Mutations in a minibinder against a Holdemania massiliensis receiver domain protein

The starting design was a helical minibinder of 64 residues that sat with its third helix against the target, the cyclic-phosphate processing Receiver domain-containing protein from Holdemania massiliensis.

Starting design: VIDEKMLKEYLSPDVQKKYKKMNKTKAGRRLQDREYQKIEKKYPGKSPNELNKKLMRKMRKILQ

Target: MTKQRCLYLDDLRLPQYDSSLKNCKFALAKTVSQAQQFFSENTYDLVSLDYDLGTPQTGYDFCLWLVHQPQAVDLKQIVLHTDSHYGRANMLSLLTWKLPSVPIVIEPHSIQM

Computed backbone of the complex, before any changes:
Amino acid sequence: MTKQRCLYLDDLRLPQYDSSLKNCKFALAKTVSQAQQFFSENTYDLVSLDYDLGTPQTGYDFCLWLVHQPQAVDLKQIVLHTDSHYGRANMLSLLTWKLPSVPIVIEPHSIQM
Amino acid sequence: VIDEKMLKEYLSPDVQKKYKKMNKTKAGRRLQDREYQKIEKKYPGKSPNELNKKLMRKMRKILQ
């Protein structure tokens, strides 16, 4: 059984072993640019996104770019794992508007199992 | 998201500079998120756009 492939965007943290993503093969990106490169060069089933990356660019900026990528509609799921209430709400609103066919799961890193 | 149009609508140029400086750091983003969380709890069911407007009014007071 082939593991699902997940692009995980977070500048400091790693996927938790008891999260909904525990059985994924991860590509770990720390910056928006790195995540953009990975997404452009590879096929992913899932993306999991932080908001605050310690840089002027945020997970929201990745989402602005993502919604214009032709392969984004092929994603099985987008996970918003940020603990930021502001970031999560705004990312969810954008993705729901621009990628309505892609399921979104809210799973903040601080409450992941 | 609070974008450049919203900043110009709600904040004077001097306060816009303070807001942008605040948003360059994790500590400043955490301050904004704490205020957003308070607004979110106070106004359940409001859209993110409406909450962002309320946040801008509050950040104006904090940064002036």

On binder helix 3, K26 and R29 reached the acidic target loop residues D11 and D52, while D33, Y36, Q37 and E40 gathered around target S84, H85 and Y86. The binder's N-terminus and helix 4 added contacts around target Y86 and N90. Nothing was measured in the laboratory; all structures and outcomes here were computed. Each variant was made from the best design at that point, called the baseline, and compared with it. All mutations were in the binder.

Variant 1. I2L/Y36H/P48Y changed the residues that touched target Y86 (I2), H85, Y86 and A89 (Y36), and S93 (P48). The modelled interface deteriorated sharply. The binder could no longer be placed reliably, so there were no new contacts to read. Histidine may have covered the target less well than the larger tyrosine, but any of the mutations could have contributed.

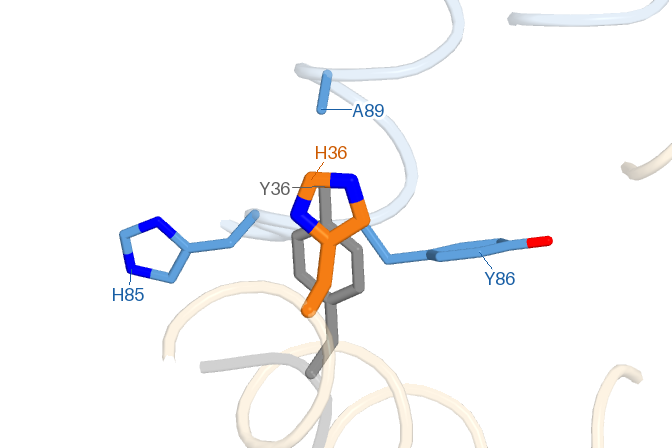
Y36H beside target H85, Y86 and A89, with the old side chain in gray, the new one in orange and target residues in blue. Only one of the repeated predictions is pictured each time, with dashes for its possible hydrogen bonds; the text follows the consensus of the predictions, so the two can differ.

Variant 2. K26L/R29H replaced the side chains that formed salt bridges with target D11 and D52, respectively. The result was a large predicted loss, with no dependable pose. Leucine is uncharged and histidine mostly so, which probably left the acidic loops without positive partners.

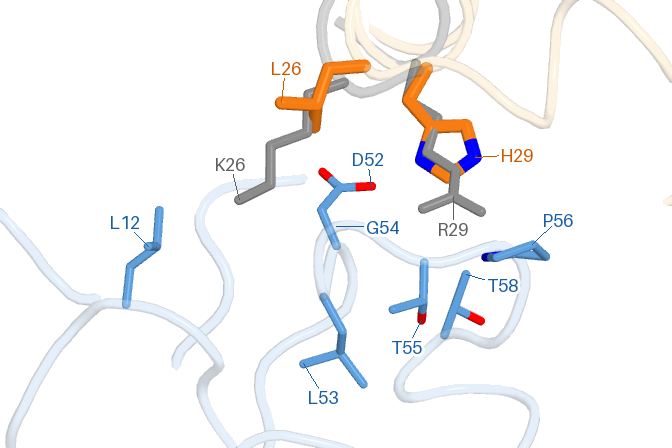
R29H and K26L near target L12, D52, G54, T55 and P56.

Variant 3. In V1A/R29N/E40Q, the original valine lay against target Y60, Y86 and N90, the arginine held D52 and the nearby backbone, and the glutamate hydrogen-bonded to H85. This variant was predicted to bind far more weakly. A1 reached only target Y60, N29 touched D52 without a salt bridge, and Q40 merely grazed H85. The cost was probably spread over these sites.

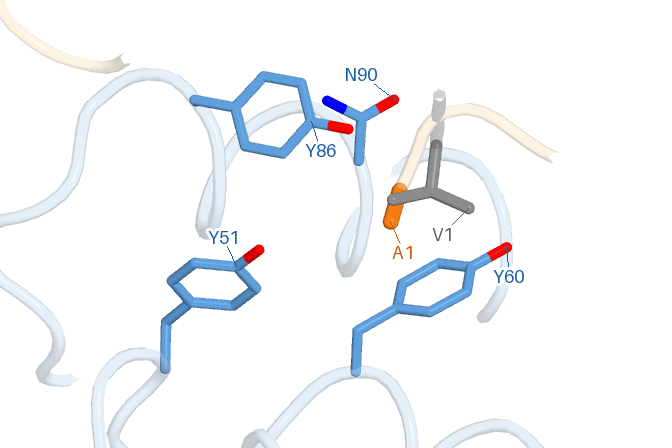
V1A among target Y51, Y60, Y86 and N90.

Variant 4. K26R/A27K altered the lysine paired with target D11 and a neighboring alanine that had no lasting target contact. The modelled interface improved, and both mutations entered the baseline. R26 formed salt bridges with target D11 and D52, probably because its broad guanidinium group could span both carboxylates. K27 made no steady contact, although a contribution from its charge could not be excluded.

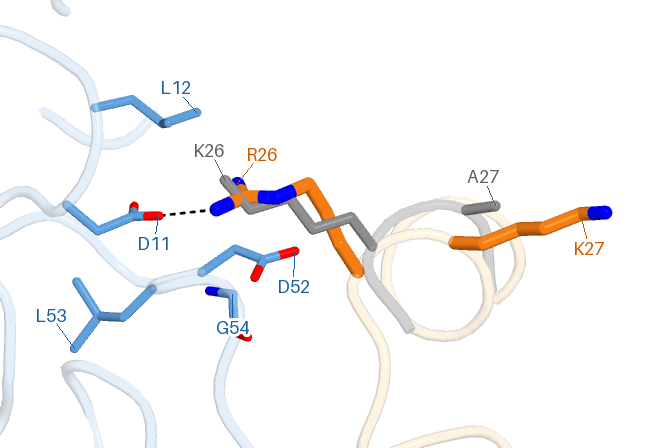
K26R and A27K with target D11, L12, D52, L53 and G54.

Variant 5. R26K/D33Y/Y36F exchanged that bridging arginine, the aspartate hydrogen-bonded to the backbone of target H85 and Y86, and the tyrosine lying over those residues. It was predicted to be strongly deleterious, and no credible complex emerged. A bulky ring at position 33 probably could not stand in for a small carboxylate held close to the target backbone.

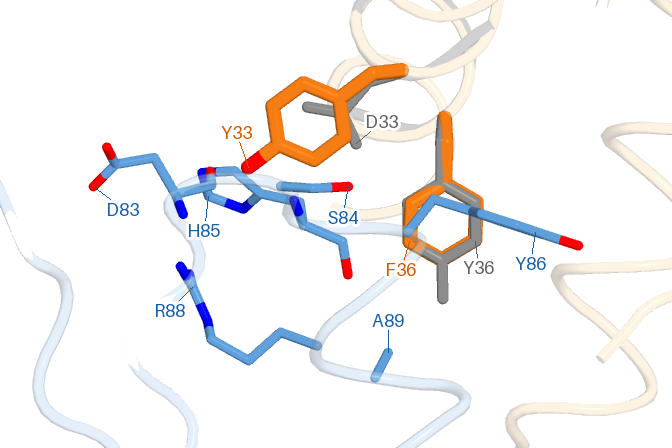
D33Y and Y36F overlaid on the baseline pose, near target S84, H85, Y86 and A89.

Variant 6. R26V/E40N substituted the partner of target D11 and D52 and the glutamate bonded to target H85. The pair was predicted to weaken binding greatly, leaving the binder's position uncertain. Both replacements were shorter and neutral, so polar anchors at either end of the helix 3 contact face were probably lost together.

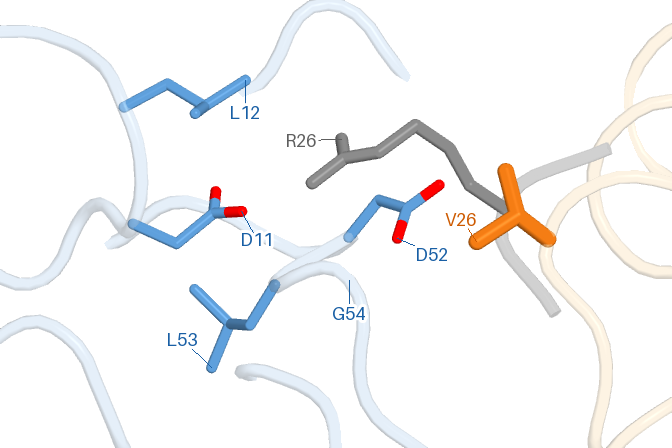
R26V near target D11, L12, D52, L53 and G54.

Variant 7. R26P/N52L involved the same arginine and the helix 4 asparagine that hydrogen-bonded to target N90. A large predicted loss followed. P26 hardly reached target D52, and L52 rested on target Y86 and A89 instead of making the hydrogen bond. The binder's N-terminus traded its backbone bonds to target Y86 and N90 for contacts with S93 and L94. Proline removed the salt bridges and may also have distorted helix 3.

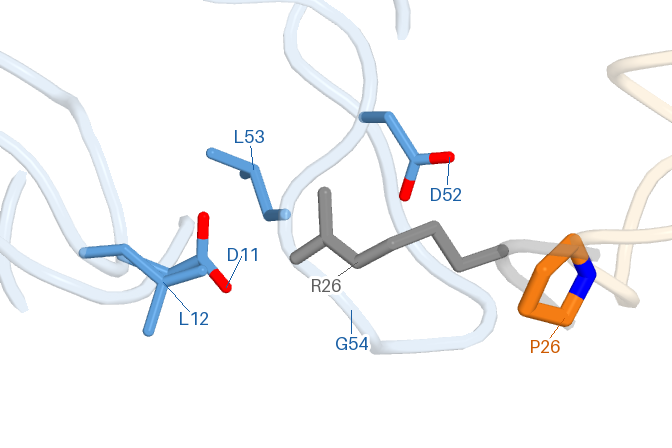
R26P beside target D11, L12, D52, L53 and G54.

Variant 8. D14E/I39L/P48E changed two residues without steady target contacts and a proline that only brushed target A89, N90 and S93. The variant was predicted to bind more weakly. E48 nevertheless gained a hydrogen bond to target S93, and the other two stayed off the interface, so the contacts did not explain the result.

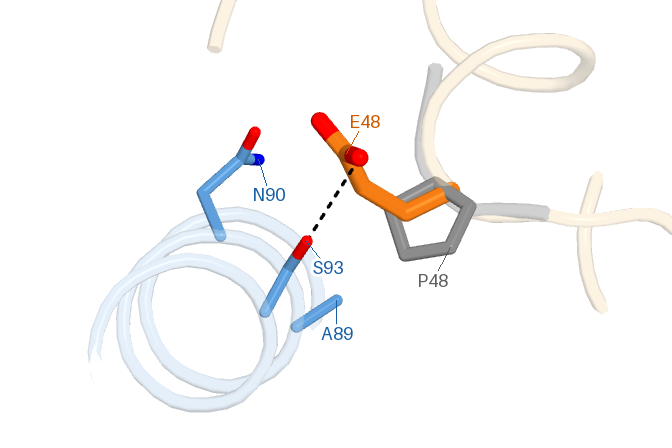
P48E with target A89, N90 and S93.

Variant 9. I2T/Q37R replaced an isoleucine that met target Y86 through packing and a backbone hydrogen bond, and a glutamine resting on target H85. This brought a predicted gain and became the baseline. R37 kept the H85 contact and added a hydrogen bond to the backbone of target D83. T2 left the interface, while V1 exchanged its backbone bond to target N90 for bonds to Y51 and Y86. Either the arginine's reach or the reseated N-terminus could have been responsible.

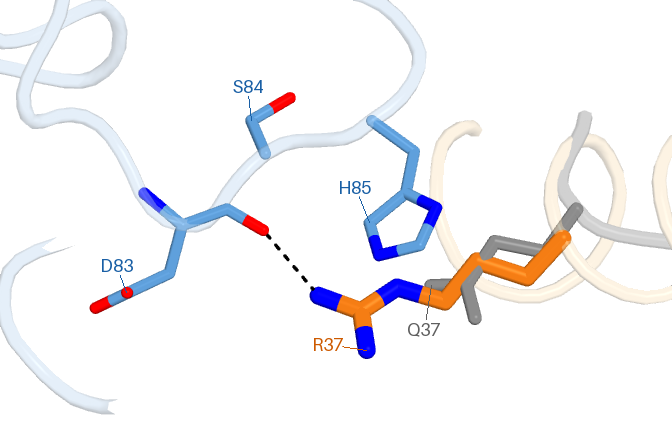
Q37R next to target D83, S84 and H85.

Variant 10. In K8R/N23D/P48V, neither K8 nor P48 had a steady contact in the baseline, and N23 only skimmed target Y51 and P56. The combination was predicted to strengthen binding and was carried forward. V48 settled against target A89 and N90, and R29 regained a bond to the backbone of target P56. R8 and D23 made little or no contact, making the valine's nonpolar packing a plausible explanation, though it was not tested alone.

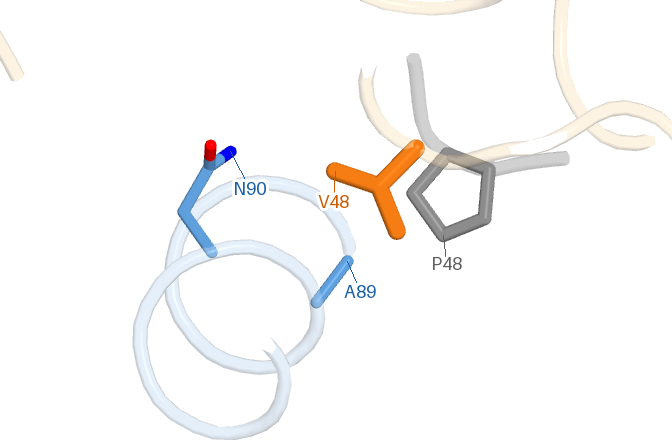
P48V with target A89 and N90.

Variant 11. D23V/R26K/Y36F changed a residue at the edge of target Y51, the arginine between target D11 and D52, and the tyrosine on target H85, Y86 and A89. The modelled interface deteriorated. F36 kept the tyrosine's partners and V23 had none, but K26 made no salt bridge, and R37 lost its bond to target D83. The missing polar contacts seemed the likeliest cause.

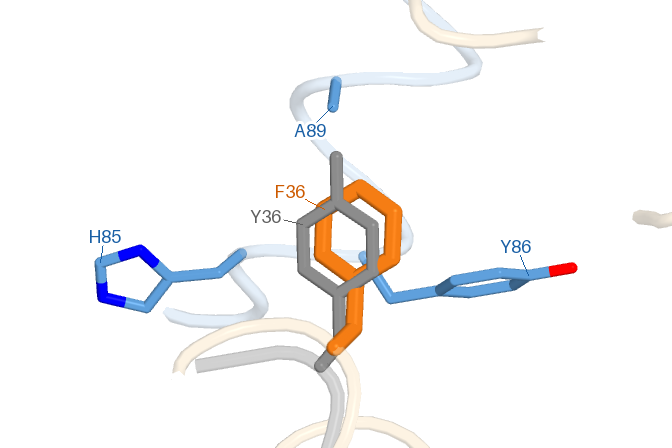
Y36F beside target H85, Y86 and A89.

Variant 12. Y36F/E40S altered two neighbors of target H85, the ring lying against it and the glutamate hydrogen-bonded to it. Much weaker binding was predicted. The binder shifted, leaving F36 on target Y86 alone and S40 without a steady partner, while V1 lost its bond to target Y51 and its packing on Y86. Serine was probably too short to hold H85, though the missing tyrosine hydroxyl may also have mattered.

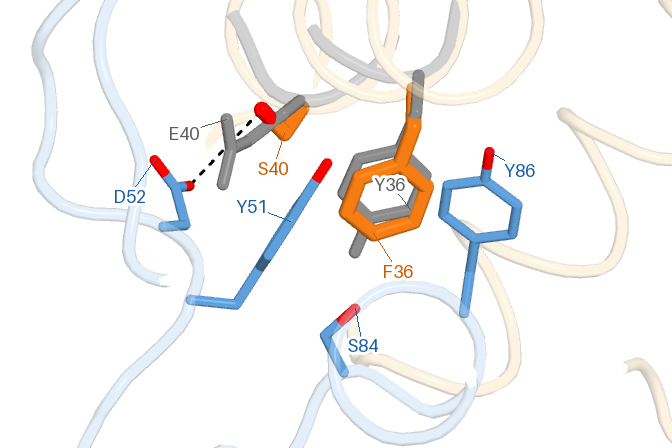
Y36F and E40S with target Y51, D52, S84 and Y86, the baseline binder overlaid on the variant's pose.

Variant 13. R29K/D33R/Y36F acted on the middle of helix 3, where R29 held the target's D52 loop, D33 bonded to the backbone of target H85 and Y86, and Y36 covered them. The predicted loss was severe, and no trustworthy placement was found. Arginine at position 33 reversed the charge and put a long hydrogen-bond donor where a short acceptor had been, a likely source of disruption.

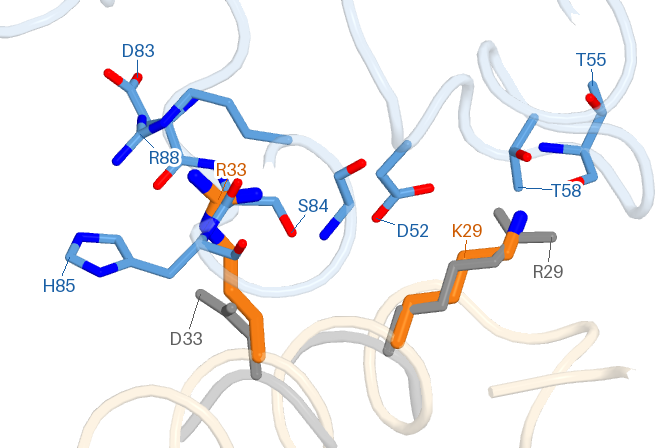
D33R and R29K overlaid on the baseline pose, near target D52, T55, T58, S84 and H85.

Variant 14. D33F/Y36M replaced the aspartate and tyrosine that together contacted target S84, H85, Y86 and A89. These mutations were predicted to be highly deleterious. The model gave no reliable arrangement of the two chains. Nonpolar bulk apparently could not substitute for backbone hydrogen bonds at position 33 combined with a flat ring at 36.

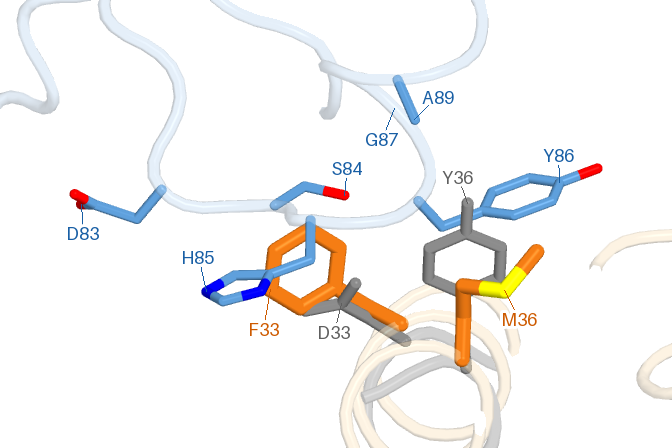
D33F and Y36M overlaid on the baseline pose, with target S84, H85, Y86 and A89.

Variant 15. R26K/Y36F/V48P changed the partners of target D11 and D52 (R26), H85, Y86 and A89 (Y36), and A89 and N90 (V48). The modelled interface deteriorated greatly, to the point that the pose was unresolved. K26 and P48 had both been present in the starting design, so the effect probably arose from their combination with F36 or with other mutations acquired since.

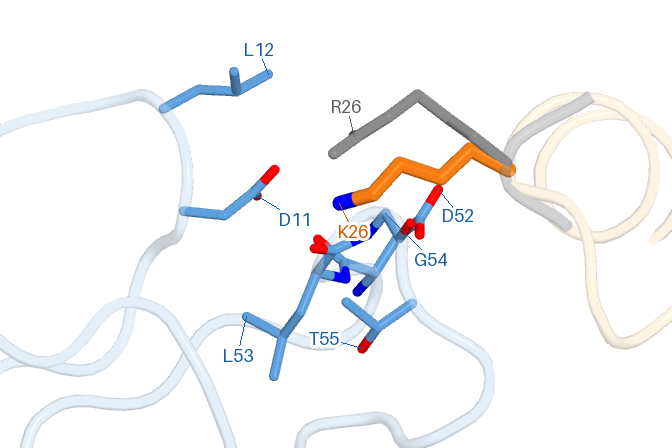
R26K overlaid on the baseline pose, near target D11, D52, G54 and T55.

Variant 16. R26K/Q32M/Y36F joined the same arginine and tyrosine mutations to one at Q32, which leaned on target Y86. The set was predicted to weaken binding. M32 and F36 retained their predecessors' contacts, but K26 paired with target D52 and not D11, and R37 again let go of target D83. This suggested that lysine could not serve both aspartates as arginine had.

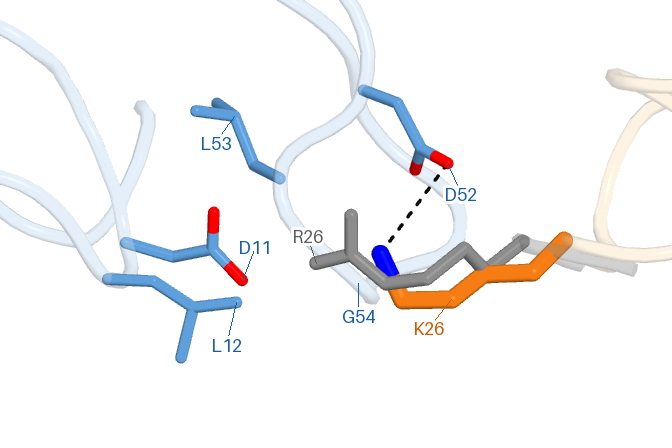
R26K with target D11, L12, D52, L53 and G54.

Variant 17. V1I/K24Q substituted the valine nestled among target Y51, Y60, Y86 and N90 and a lysine touching target P56. It was predicted to be about neutral, and the baseline was kept. Both new residues held the same partners, suggesting that position 1 had room for an extra carbon and that the contact with target P56 did not need a charge.

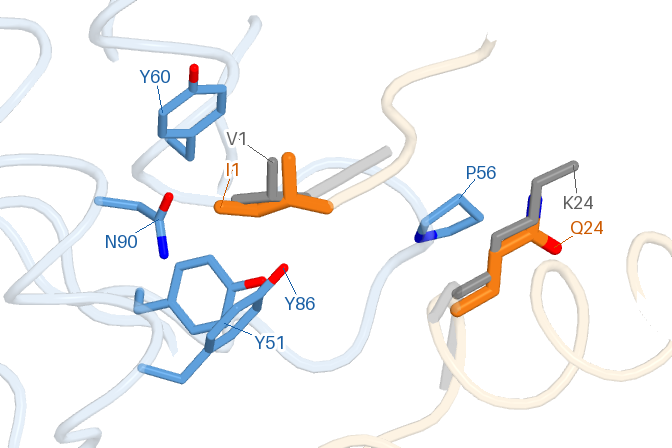
V1I and K24Q with target Y51, P56, Y60, Y86 and N90.

Variant 18. R29I/E40R exchanged the arginine that engaged target D52, T58 and the backbone of T55 and P56, and the glutamate bonded to target H85. The variant was predicted to bind much more weakly and had no well-defined pose. Isoleucine could offer neither charge nor side-chain hydrogen bonds to the loop, and the reversed charge at position 40 may have suited the histidine poorly.

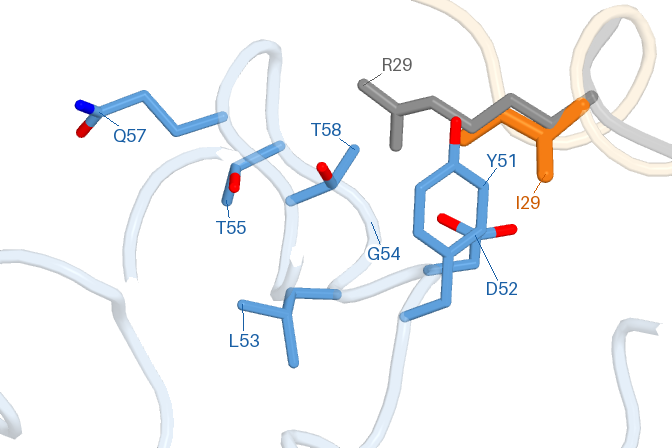
R29I overlaid on the baseline pose, near target Y51, D52, T55 and T58.

Variant 19. R29H/R37P replaced that same loop-binding arginine and the one contacting target D83 and H85. The outcome was a heavy predicted loss, with the binder's placement in doubt. Histidine probably lacked the reach and charge to hold the loop, and proline within helix 3 may have disrupted its backbone.

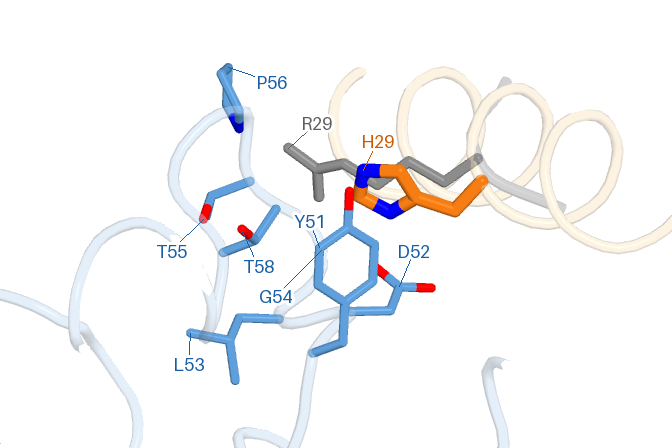
R29H beside target Y51, D52, T55, P56 and T58.

The best design overall was variant 10, which carried I2T/K8R/N23D/K26R/A27K/Q37R/P48V, accumulated from variants 4, 9 and 10. It was predicted to bind far more tightly than the starting design, and its interface was modelled with confidence.

Final design: VTDEKMLREYLSPDVQKKYKKMDKTRKGRRLQDREYRKIEKKYPGKSVNELNKKLMRKMRKILQ

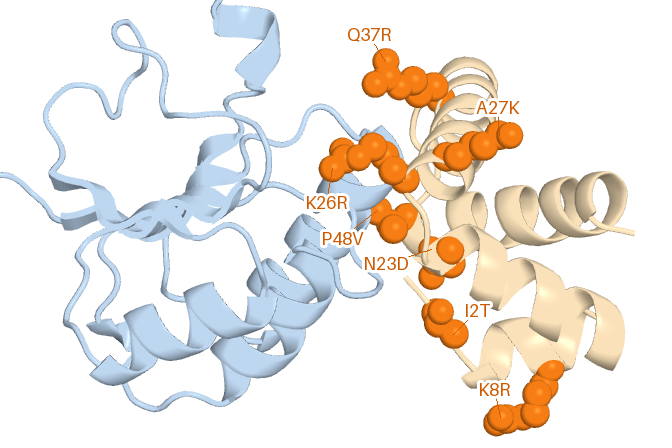
The whole final complex, with the target in pale blue, the binder in pale orange and the side chains that differ from the start as orange spheres.

Against this target, the predictions favored long, positively charged side chains facing the acidic loops. Arginine at binder position 26 bridged target D11 and D52, and arginine at 29 combined a salt bridge to D52 with hydrogen bonds to the loop backbone. Around target H85 and Y86, they favored a small acceptor at 33 (aspartate), an aromatic ring at 36 (tyrosine), an arginine at 37 reaching the target D83 backbone, and a glutamate at 40 long enough to bond to H85.

Beyond helix 3, the favored designs had valine or isoleucine at position 1 among the target's tyrosines, valine at 48 against target A89 and N90, and asparagine at 52 bonded to N90. Binder Q32 and L55 completed the cover over target Y86.

The predictions argued against shorter or neutral residues at 26 and 29, bulky or positive ones at 33, replacing E40, and proline in helix 3. Even the conservative R26K and Y36F appeared only in variants with predicted losses. Because every variant carried several mutations, these preferences were inferred from contacts and recurring patterns, and none was established for one position alone.